Interviewer: What is the target here?

Designer: It's a VapC family toxin from an Omnitrophica bacterium, the toxin half of a type II toxin-antitoxin system. Toxins of this family typically cut RNA.

Interviewer: And the binder is a 92-residue minibinder built mostly of helices. Here are both starting sequences.

Target: MSEEGLRLVLDASVVIKLLVEEPLSDRVDRLFDLLADSSDHQFFVPDLLYIECSNILWKYTRRFGLPETEAKKKLEEIYALDFDVIPILGYLPNALEAALKHEISVYDGCYIAVADFLKAPLVTADEKLIAKMSEGTTTLLSLAEMEMPEAE
Starting design: SDELQELARRARAVRAAFARSGGSEDEIIAELRELHSELIYIDDDDDDDEELIAELAEIIELLLESGGGVVDATSRLERRRSDPRFRRRLRR

Structure prediction before any mutation:
Amino acid sequence: MSEEGLRLVLDASVVIKLLVEEPLSDRVDRLFDLLADSSDHQFFVPDLLYIECSNILWKYTRRFGLPETEAKKKLEEIYALDFDVIPILGYLPNALEAALKHEISVYDGCYIAVADFLKAPLVTADEKLIAKMSEGTTTLLSLAEMEMPEAE
Amino acid sequence: SDELQELARRARAVRAAFARSGGSEDEIIAELRELHSELIYIDDDDDDDEELIAELAEIIELLLESGGGVVDATSRLERRRSDPRFRRRLRR
């Protein structure tokens, strides 16, 4: 086997950049090109992701006038993505423990709990989260700085 | 919040730089796009915060329009739906 599949957990800060133009959207494009190149790559998200992305789209409608029809369309596009979705309810005790230990939100703790369970890195655009987790054992990858395997 | 106040300070600074330069410098447009994105993620636990957020959003968008940095609203994912390799990775 010349190459093993990537196993990555993504958070809403990353996924939203595929739907709307934001700084680092070009790097998310490259990440999803990798997904398209090989069925061996897996992108994991907690089901919480869909709530968070919906809330971000709602803020786009309120703060930047994103049309309601476009927000609904972008939500449908999230559903179309080939993620391995992790039901989060069973991980809430772990998420709360991570939140208490590292002084992060329970929402961020959910992503940490999923990454720990899967033994897979969490990709995030949130540099503050990365800094808060620097003393922990969970592997976080900065969207801005992570090395991208070359696509074939 | 401290985050919102810092963002407001940066917005005022970039507005002043925009006025001095005529608005077309790459660095000014890049900062406006950063501020645009960051404004989405500010918590709005307070009615006063939401009002300031709305004011900053209007200023940032006006400057982006004037400087030619308008953010494309077209779905980035739609471009990928025609790629056969990507379509195999879509649900349904």

Interviewer: Where on the target does it sit?

Designer: On a face with three characters. One side is acidic, with the target's E21, D26, D29 and D33. Another is basic, with K59, R62, R63, K73 and K74. Between and around them lie greasy residues such as L18, F32, F43, I56, F64 and L81. Keep in mind that all the structures and binding effects we discuss come from a prediction model, and none has been measured in a laboratory.

Interviewer: Start with R91I, in the loop at the binder's tail end. What does the old residue do?

Designer: R91 pairs backbone to backbone with the target's A80 and packs against it, while its side chain hydrogen-bonds to the backbone of F83.

Interviewer: Does R91I make this binder stickier to the target?

Designer: No, it's predicted to be about equally sticky, so the starting design stays the running best. I91 still packs on A80 but loses the hydrogen bonds. Perhaps the greasy contact makes up for the lost polar ones.

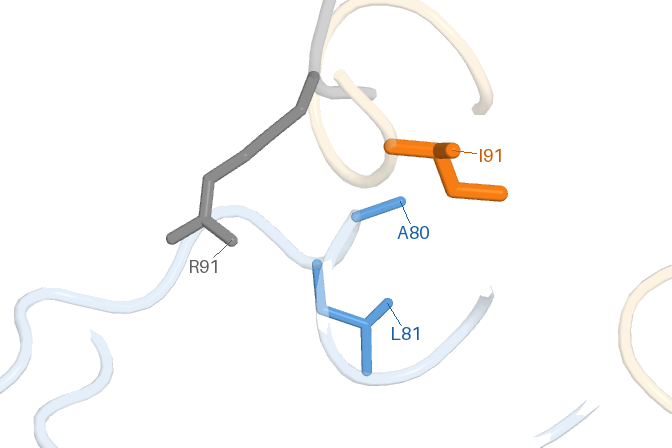
R91I in close-up, with the old side chain gray, the new one orange, and the target's A80 and L81 blue. Each close-up shows one of several predicted models, with close polar atoms joined by dashes; the discussion ignores those that don't recur across predictions.

Interviewer: Next is A73V, in the loop before helix 4. How's binding affected?

Designer: A73 offers only a backbone hydrogen bond to the target's K74. The predicted effect of the change is positive, and A73V joins the running best. V73 now packs on V20, Y60 and L66. The likely reason is size: valine's larger greasy side chain reaches neighbors that alanine's can't.

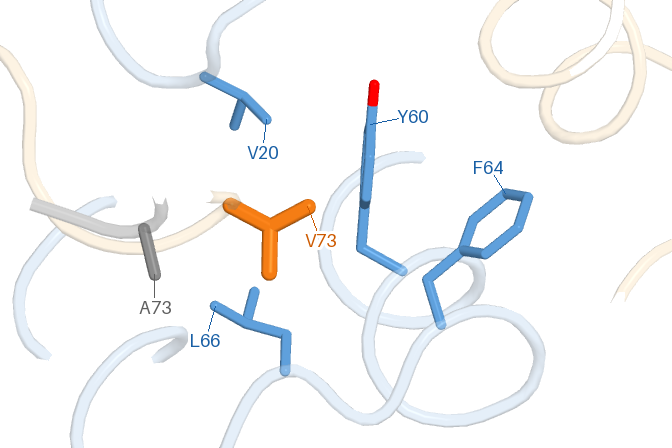
A73V beside the target's V20, Y60, F64 and L66.

Interviewer: What about R76D, in helix 4? Does it strengthen how the binder holds onto the target?

Designer: R76 is busy. It forms salt bridges with the target's E21 and D29, hydrogen-bonds to the backbone of K17 and L18, and packs along L18 to E21. With aspartate there, binding is predicted to get weaker, so the change is dropped. D76 sits close to E21, and two negative charges probably repel each other where a salt bridge used to be.

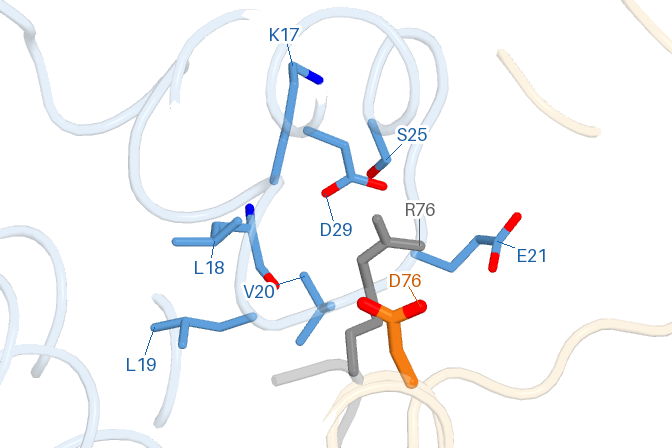
R76D among the target's K17, L18, L19, V20, E21, S25 and D29.

Interviewer: The next mutant is E34R + E50P + R76Y. Is it stickier?

Designer: Before the changes, E34 packs on the target's P23, E50 makes a salt bridge with R62, and R76 does the work I just described. The mutant is predicted to be less sticky, and the running best stands. Y76 packs on L18, D29 and F32 and hydrogen-bonds to D33, but R34 hardly meets P23 and P50 touches nothing steadily. Salt bridges disappear at both 50 and 76, which may be the cost, though the three changes can't be separated.

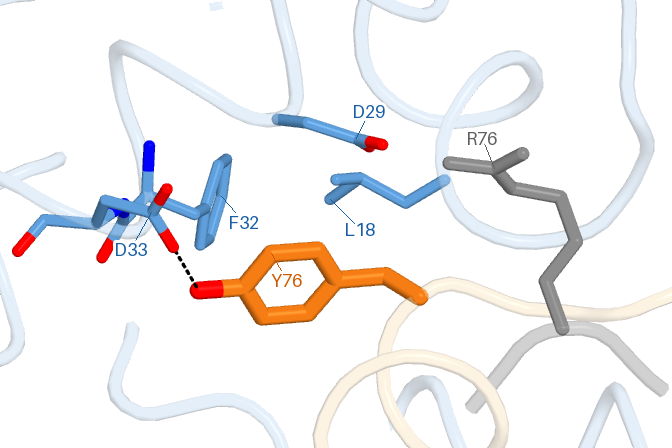
R76Y, from the triple mutant, near the target's L18, D29, F32 and D33.

Interviewer: How's binding affected by I42W, just after helix 2?

Designer: I42 makes a backbone hydrogen bond to the target's R63. The predicted effect is negative, and isoleucine stays. The backbone of W42 bonds to K59 instead, and nearby E34 and S37 lose their packing on P23 and E22. The bulky tryptophan may push this stretch out of place.

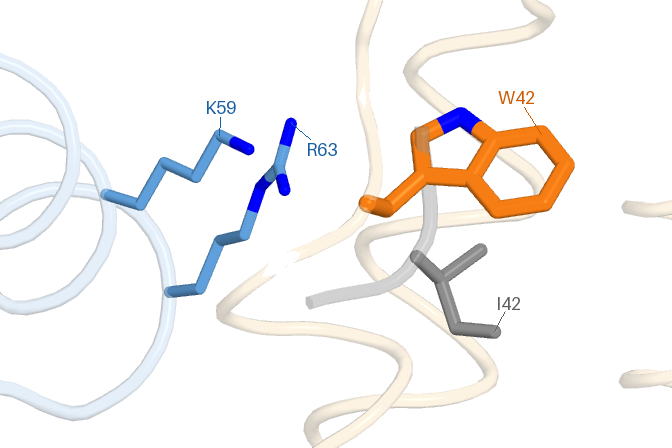
I42W near the target's K59 and R63.

Interviewer: Now Y41W + R91K. Does the pair strengthen the hold?

Designer: Y41, in helix 2, hydrogen-bonds to the target's E22 and packs on E22 and I56. R91 has its A80 contacts, plus side-chain hydrogen bonds to the backbone of L81 and F83. Together the changes are predicted to weaken binding, so neither is kept. W41 packs on A12, S13, I16 and I56, whereas K91 keeps the A80 pairing but loses those side-chain hydrogen bonds. That loss may matter, but the pair doesn't show which change is to blame.

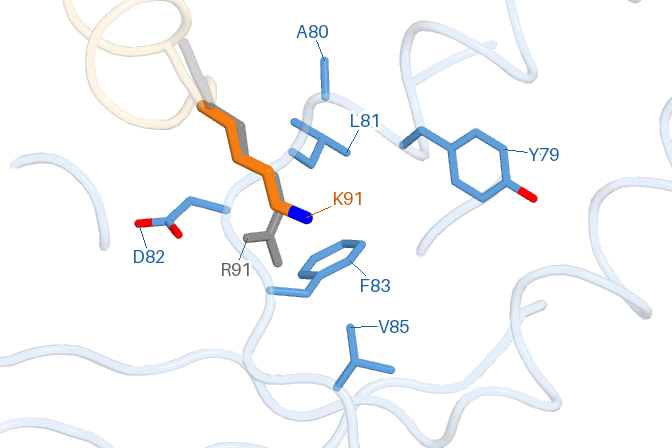
R91K, from the double mutant, with the target's Y79, A80, L81, D82, F83 and V85.

Interviewer: L39P is a single change in the middle of helix 2. Stickier?

Designer: L39 packs on the target's F64, and its backbone hydrogen-bonds to R63. The mutant is predicted to be far less sticky, and leucine stays. The model can't settle on a trustworthy way for it to bind, so there are no new contacts to read. Proline has no backbone N-H and tends to break helices, which probably spoils this one.

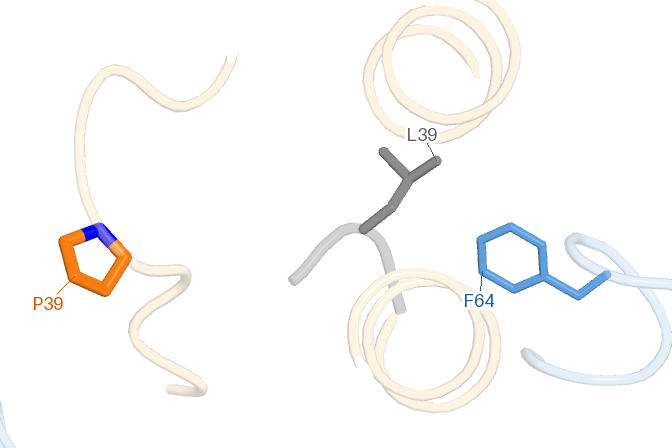
L39P laid onto the earlier design's pose, with the target's F64.

Interviewer: How's binding affected by S37R + R89Y?

Designer: S37 is a small residue packed on the target's E22 and P23. R89, in helix 5, packs on L35, forms a salt bridge with D82 and hydrogen-bonds to the backbone of S38 and H41. The predicted effect is strongly negative, and the running best is unchanged. Again the model finds no binding arrangement it trusts, so contacts can't explain the result or divide the blame.

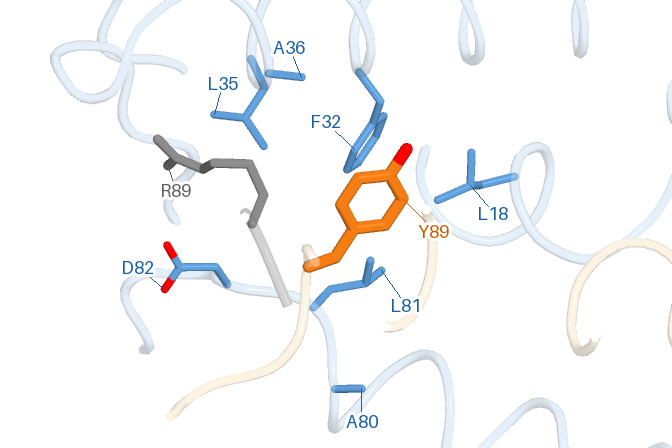
R89Y, from the double mutant, laid onto the earlier pose with the target's L18, F32, L35, A36, A80, L81 and D82.

Interviewer: Back to position 76, this time with R76W alone. Does it strengthen binding?

Designer: The arginine still has its salt bridges to the target's E21 and D29. Without it, binding is predicted to get weaker, so R76 remains. W76 keeps a backbone pairing with L18 and packs on L18, D29 and F32. Tryptophan brings greasy surface but no positive charge, and this acidic patch seems to need the charge more.

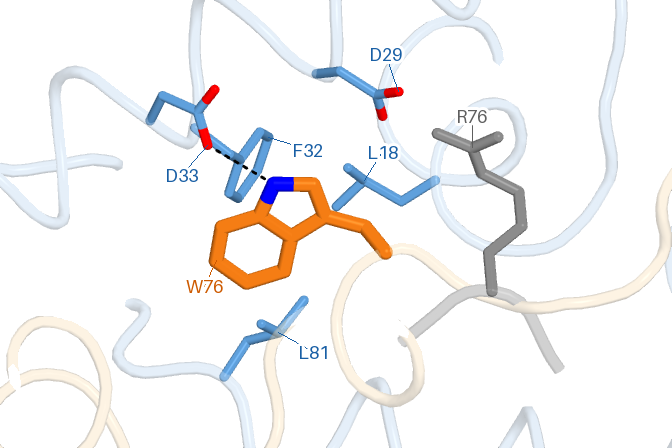
R76W near the target's L18, D29, F32, D33 and L81.

Interviewer: The next mutant is S37A + D44P + R89F. Is it stickier?

Designer: S37 and R89 are as before, and D44, in a loop, makes salt bridges with the target's R62 and R63. Yes, the mutant is predicted to be stickier, and all three changes join the running best. A37 keeps its contacts with E22 and P23, while P44 hardly meets R63. F89 packs on F32, F43, L81, D82 and F83, and keeps its backbone pairing with D82. An aromatic ring among greasy neighbors is a plausible gain, but the three changes share the credit.

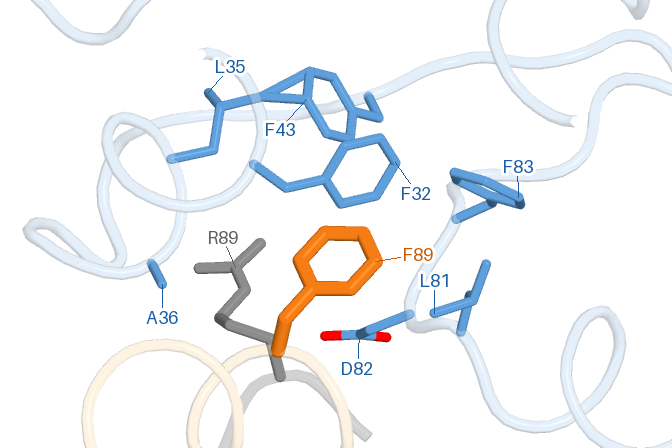
R89F, from the triple mutant, among the target's F32, L35, A36, F43, L81, D82 and F83.

Interviewer: How's binding affected by D43Q, in the same loop as position 44?

Designer: D43 makes a salt bridge with the target's K59. The predicted effect is negative, so aspartate stays. Q43 scarcely meets K59. Glutamine is similar in shape but uncharged, so the lost attraction is the likely reason.

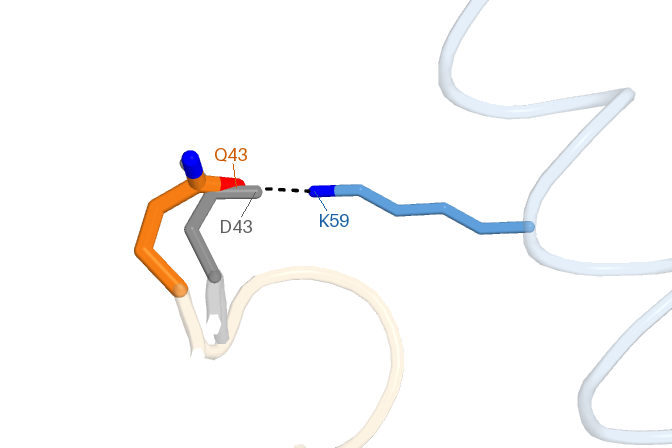
D43Q facing the target's K59.

Interviewer: Y41W returns, now with L77V in helix 4. Does Y41W + L77V strengthen the hold?

Designer: Y41 hydrogen-bonds to the target's E22 and packs on I56, while L77 packs on L18, L19 and E77. Yes, the pair is predicted to strengthen binding, and both changes are carried forward. W41 now packs on A12, S13 and I56, and V77 keeps the same three partners as L77. The broader aromatic surface at 41 may help, but the credit is shared. Y41W fell short earlier beside R91K, in an earlier version of the design.

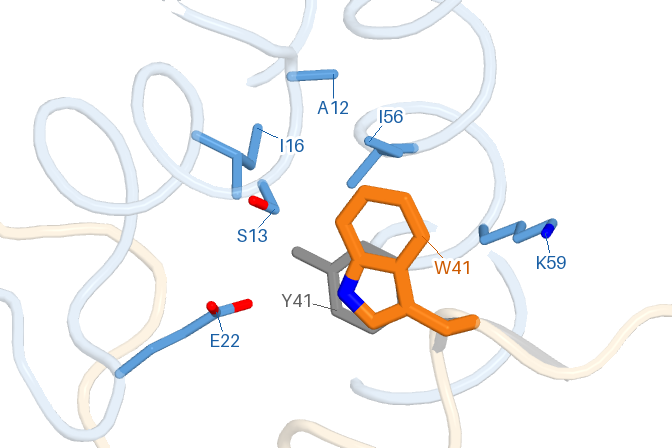
Y41W, from the double mutant, with the target's A12, S13, I16, E22, I56 and K59.

Interviewer: Is I53A + S75T + R81I stickier?

Designer: I53, in helix 3, packs on the target's R63. S75 grazes K74, and R81 grazes E77 and A80. The mutant is predicted to be far less sticky, and none of it is kept. A53 hardly reaches R63, T75 is no closer than before, and I81 packs on E77. Elsewhere, E3 loses its salt bridge with K128. Alanine's shorter side chain may explain part of the drop, but three changes came at once.

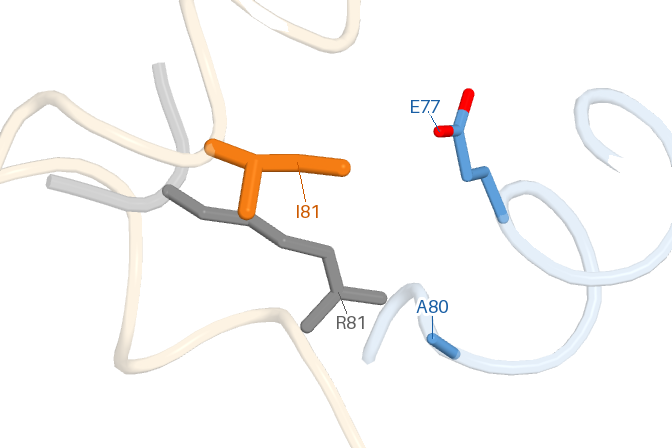
R81I, from the triple mutant, near the target's E77 and A80.

Interviewer: V70G is in the loop before helix 4, and V70 has no steady contact with the target. How's binding affected?

Designer: Positively, according to the prediction, and G70 joins the running best. It touches nothing on the target either, but its neighbors shift: S75 now packs on L19, and R76 pairs backbone to backbone with L18. Glycine is the most flexible residue, so the loop may settle more easily. That is a guess, because the contacts show only the rearrangement.

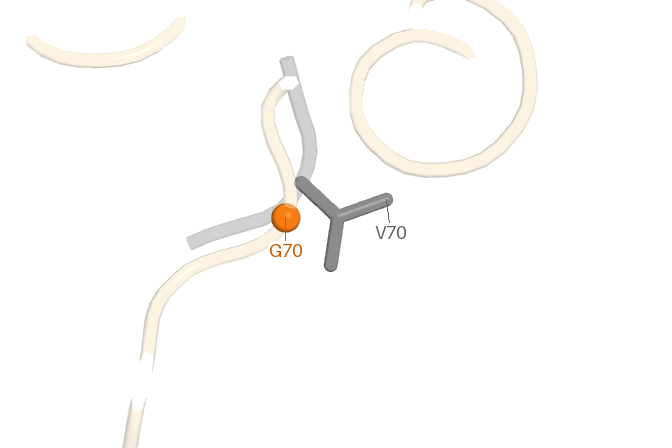
V70G in its loop, with no target residue close enough to be drawn.

Interviewer: Does D43E + R79Y + L90A strengthen binding?

Designer: D43 has its salt bridge with the target's K59, R79 has one with E21, and L90 packs on A80. With all three changed, binding is predicted to get far weaker, so the running best holds. E43 keeps the salt bridge. Y79 gives up its own and packs on A80, and A90 touches nothing steadily. Losing the charge at 79 and the greasy bulk at 90 may both hurt, but the mutant can't tell them apart.

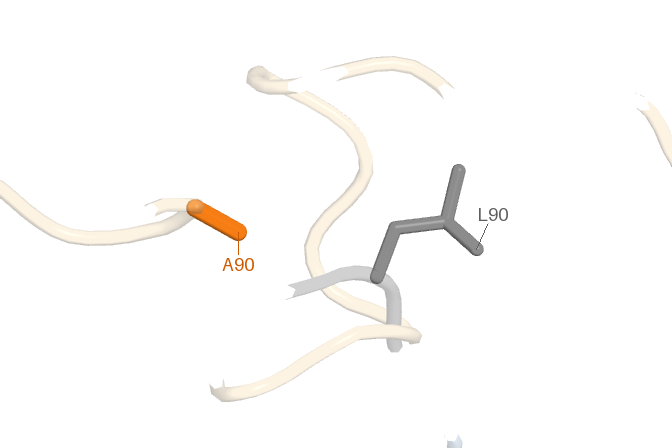
L90A, from the triple mutant, with no target residue close enough to be drawn.

Interviewer: R33K is a mild swap in helix 2, where R33 only grazes the target's P23. Stickier?

Designer: No, it's predicted to be about equally sticky, so arginine stays. K33 packs on P23 a little more closely. The positive charge is unchanged, which fits the small effect.

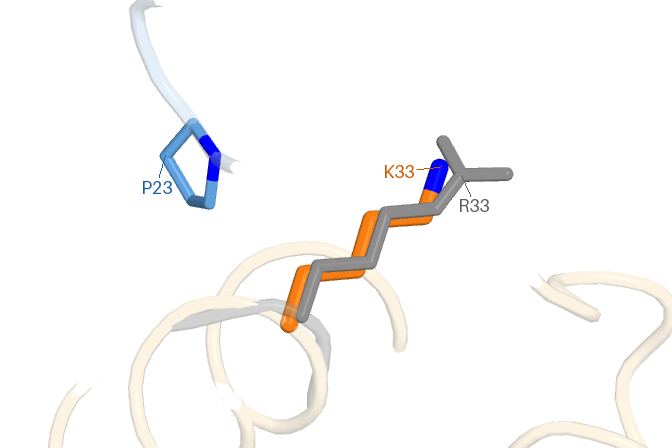
R33K beside the target's P23.

Interviewer: And R33K + D72K? How's binding affected when the loop residue D72 changes too?

Designer: D72 lies at the edge of the target's E21, hardly touching it. The predicted effect is strongly negative, and neither change is kept. R33K alone made little difference, so the drop points to D72K, or to the two together. The contacts don't explain it: K72 meets E21 as lightly as D72 did, and its positive charge should, if anything, suit E21.

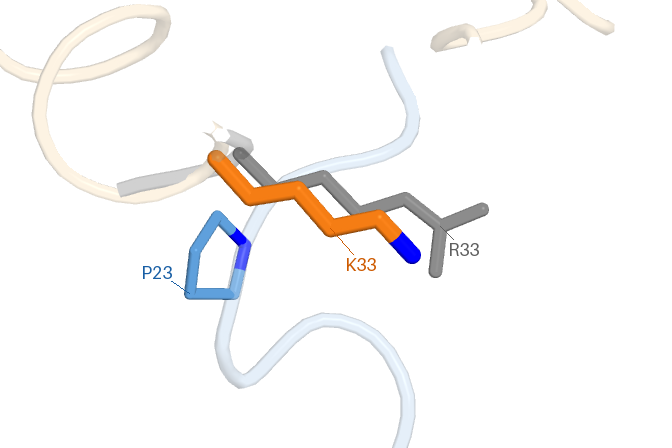
R33K, from the double mutant, beside the target's P23.

Interviewer: R76D comes up again, now on the improved background. Does it strengthen the hold this time?

Designer: R76 now makes salt bridges with the target's E21, D26 and D29, and packs on L18, S25 and D29. Binding is predicted to get far weaker, and arginine stays. D76 hydrogen-bonds to the backbone of E21 but again sits near that residue's negative charge. Repulsion is still the likely reason, and here there are more salt bridges to lose.

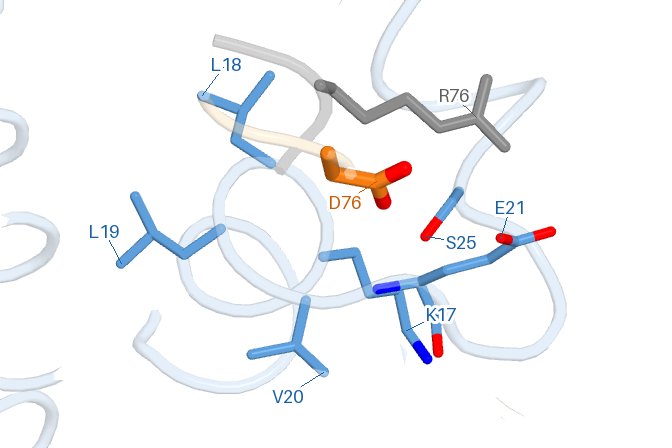
R76D on the later background, near the target's K17, L18, L19, V20, E21 and S25.

Interviewer: So which design comes out on top?

Designer: The V70G mutant, which carries S37A, Y41W, D44P, V70G, A73V, L77V and R89F. It is predicted to bind far better than the starting design, though whether it really binds is unknown.

Final design: SDELQELARRARAVRAAFARSGGSEDEIIAELRELHAELIWIDPDDDDDEELIAELAEIIELLLESGGGGVDVTSRVERRRSDPRFRRFLRR

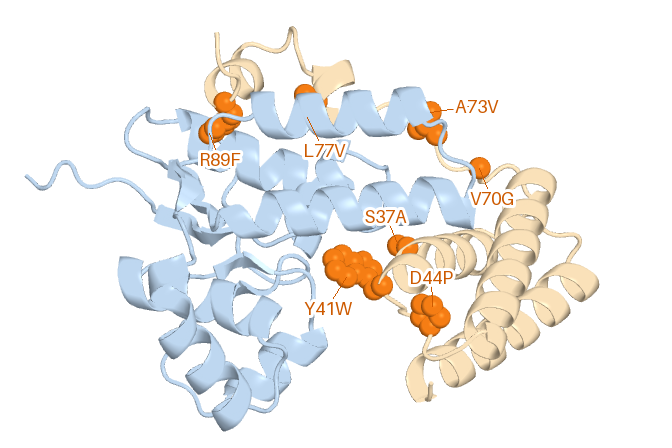
The whole complex, with the target pale blue, the binder pale orange, and the side chains that differ from the start shown as orange spheres.

Interviewer: What does this target want from a binder, then?

Designer: Above all, the predictions favor matching its charges. Position 76 needs a positive side chain against the target's E21, D26 and D29. Aspartate lost there twice and tryptophan once, each on its own, and tyrosine lost as part of a trio. Position 43 favors a negative charge facing K59. Neutral glutamine did worse, while glutamate kept the salt bridge but was tested only within a losing trio.

Interviewer: And the greasy positions?

Designer: Position 73 favors valine over alanine, and in the final model it packs on L66. Phenylalanine at 89 sits well among F32, L35, A36 and F43, though its gain came alongside two other changes. Tryptophan at 41 packs on A12, S13 and I56, but its evidence is mixed: one gain and one loss, each with a partner. L39 should keep packing on F64.

Interviewer: What should a designer avoid?

Designer: Proline at 39, tryptophan at 42, lysine at 72, and any loss of positive charge at 76. Positions 33 and 91 look more forgiving, since R33K and R91I each changed little. And don't judge a residue by its contacts alone: glycine at 70 touches nothing on the target, yet the predictions favor it.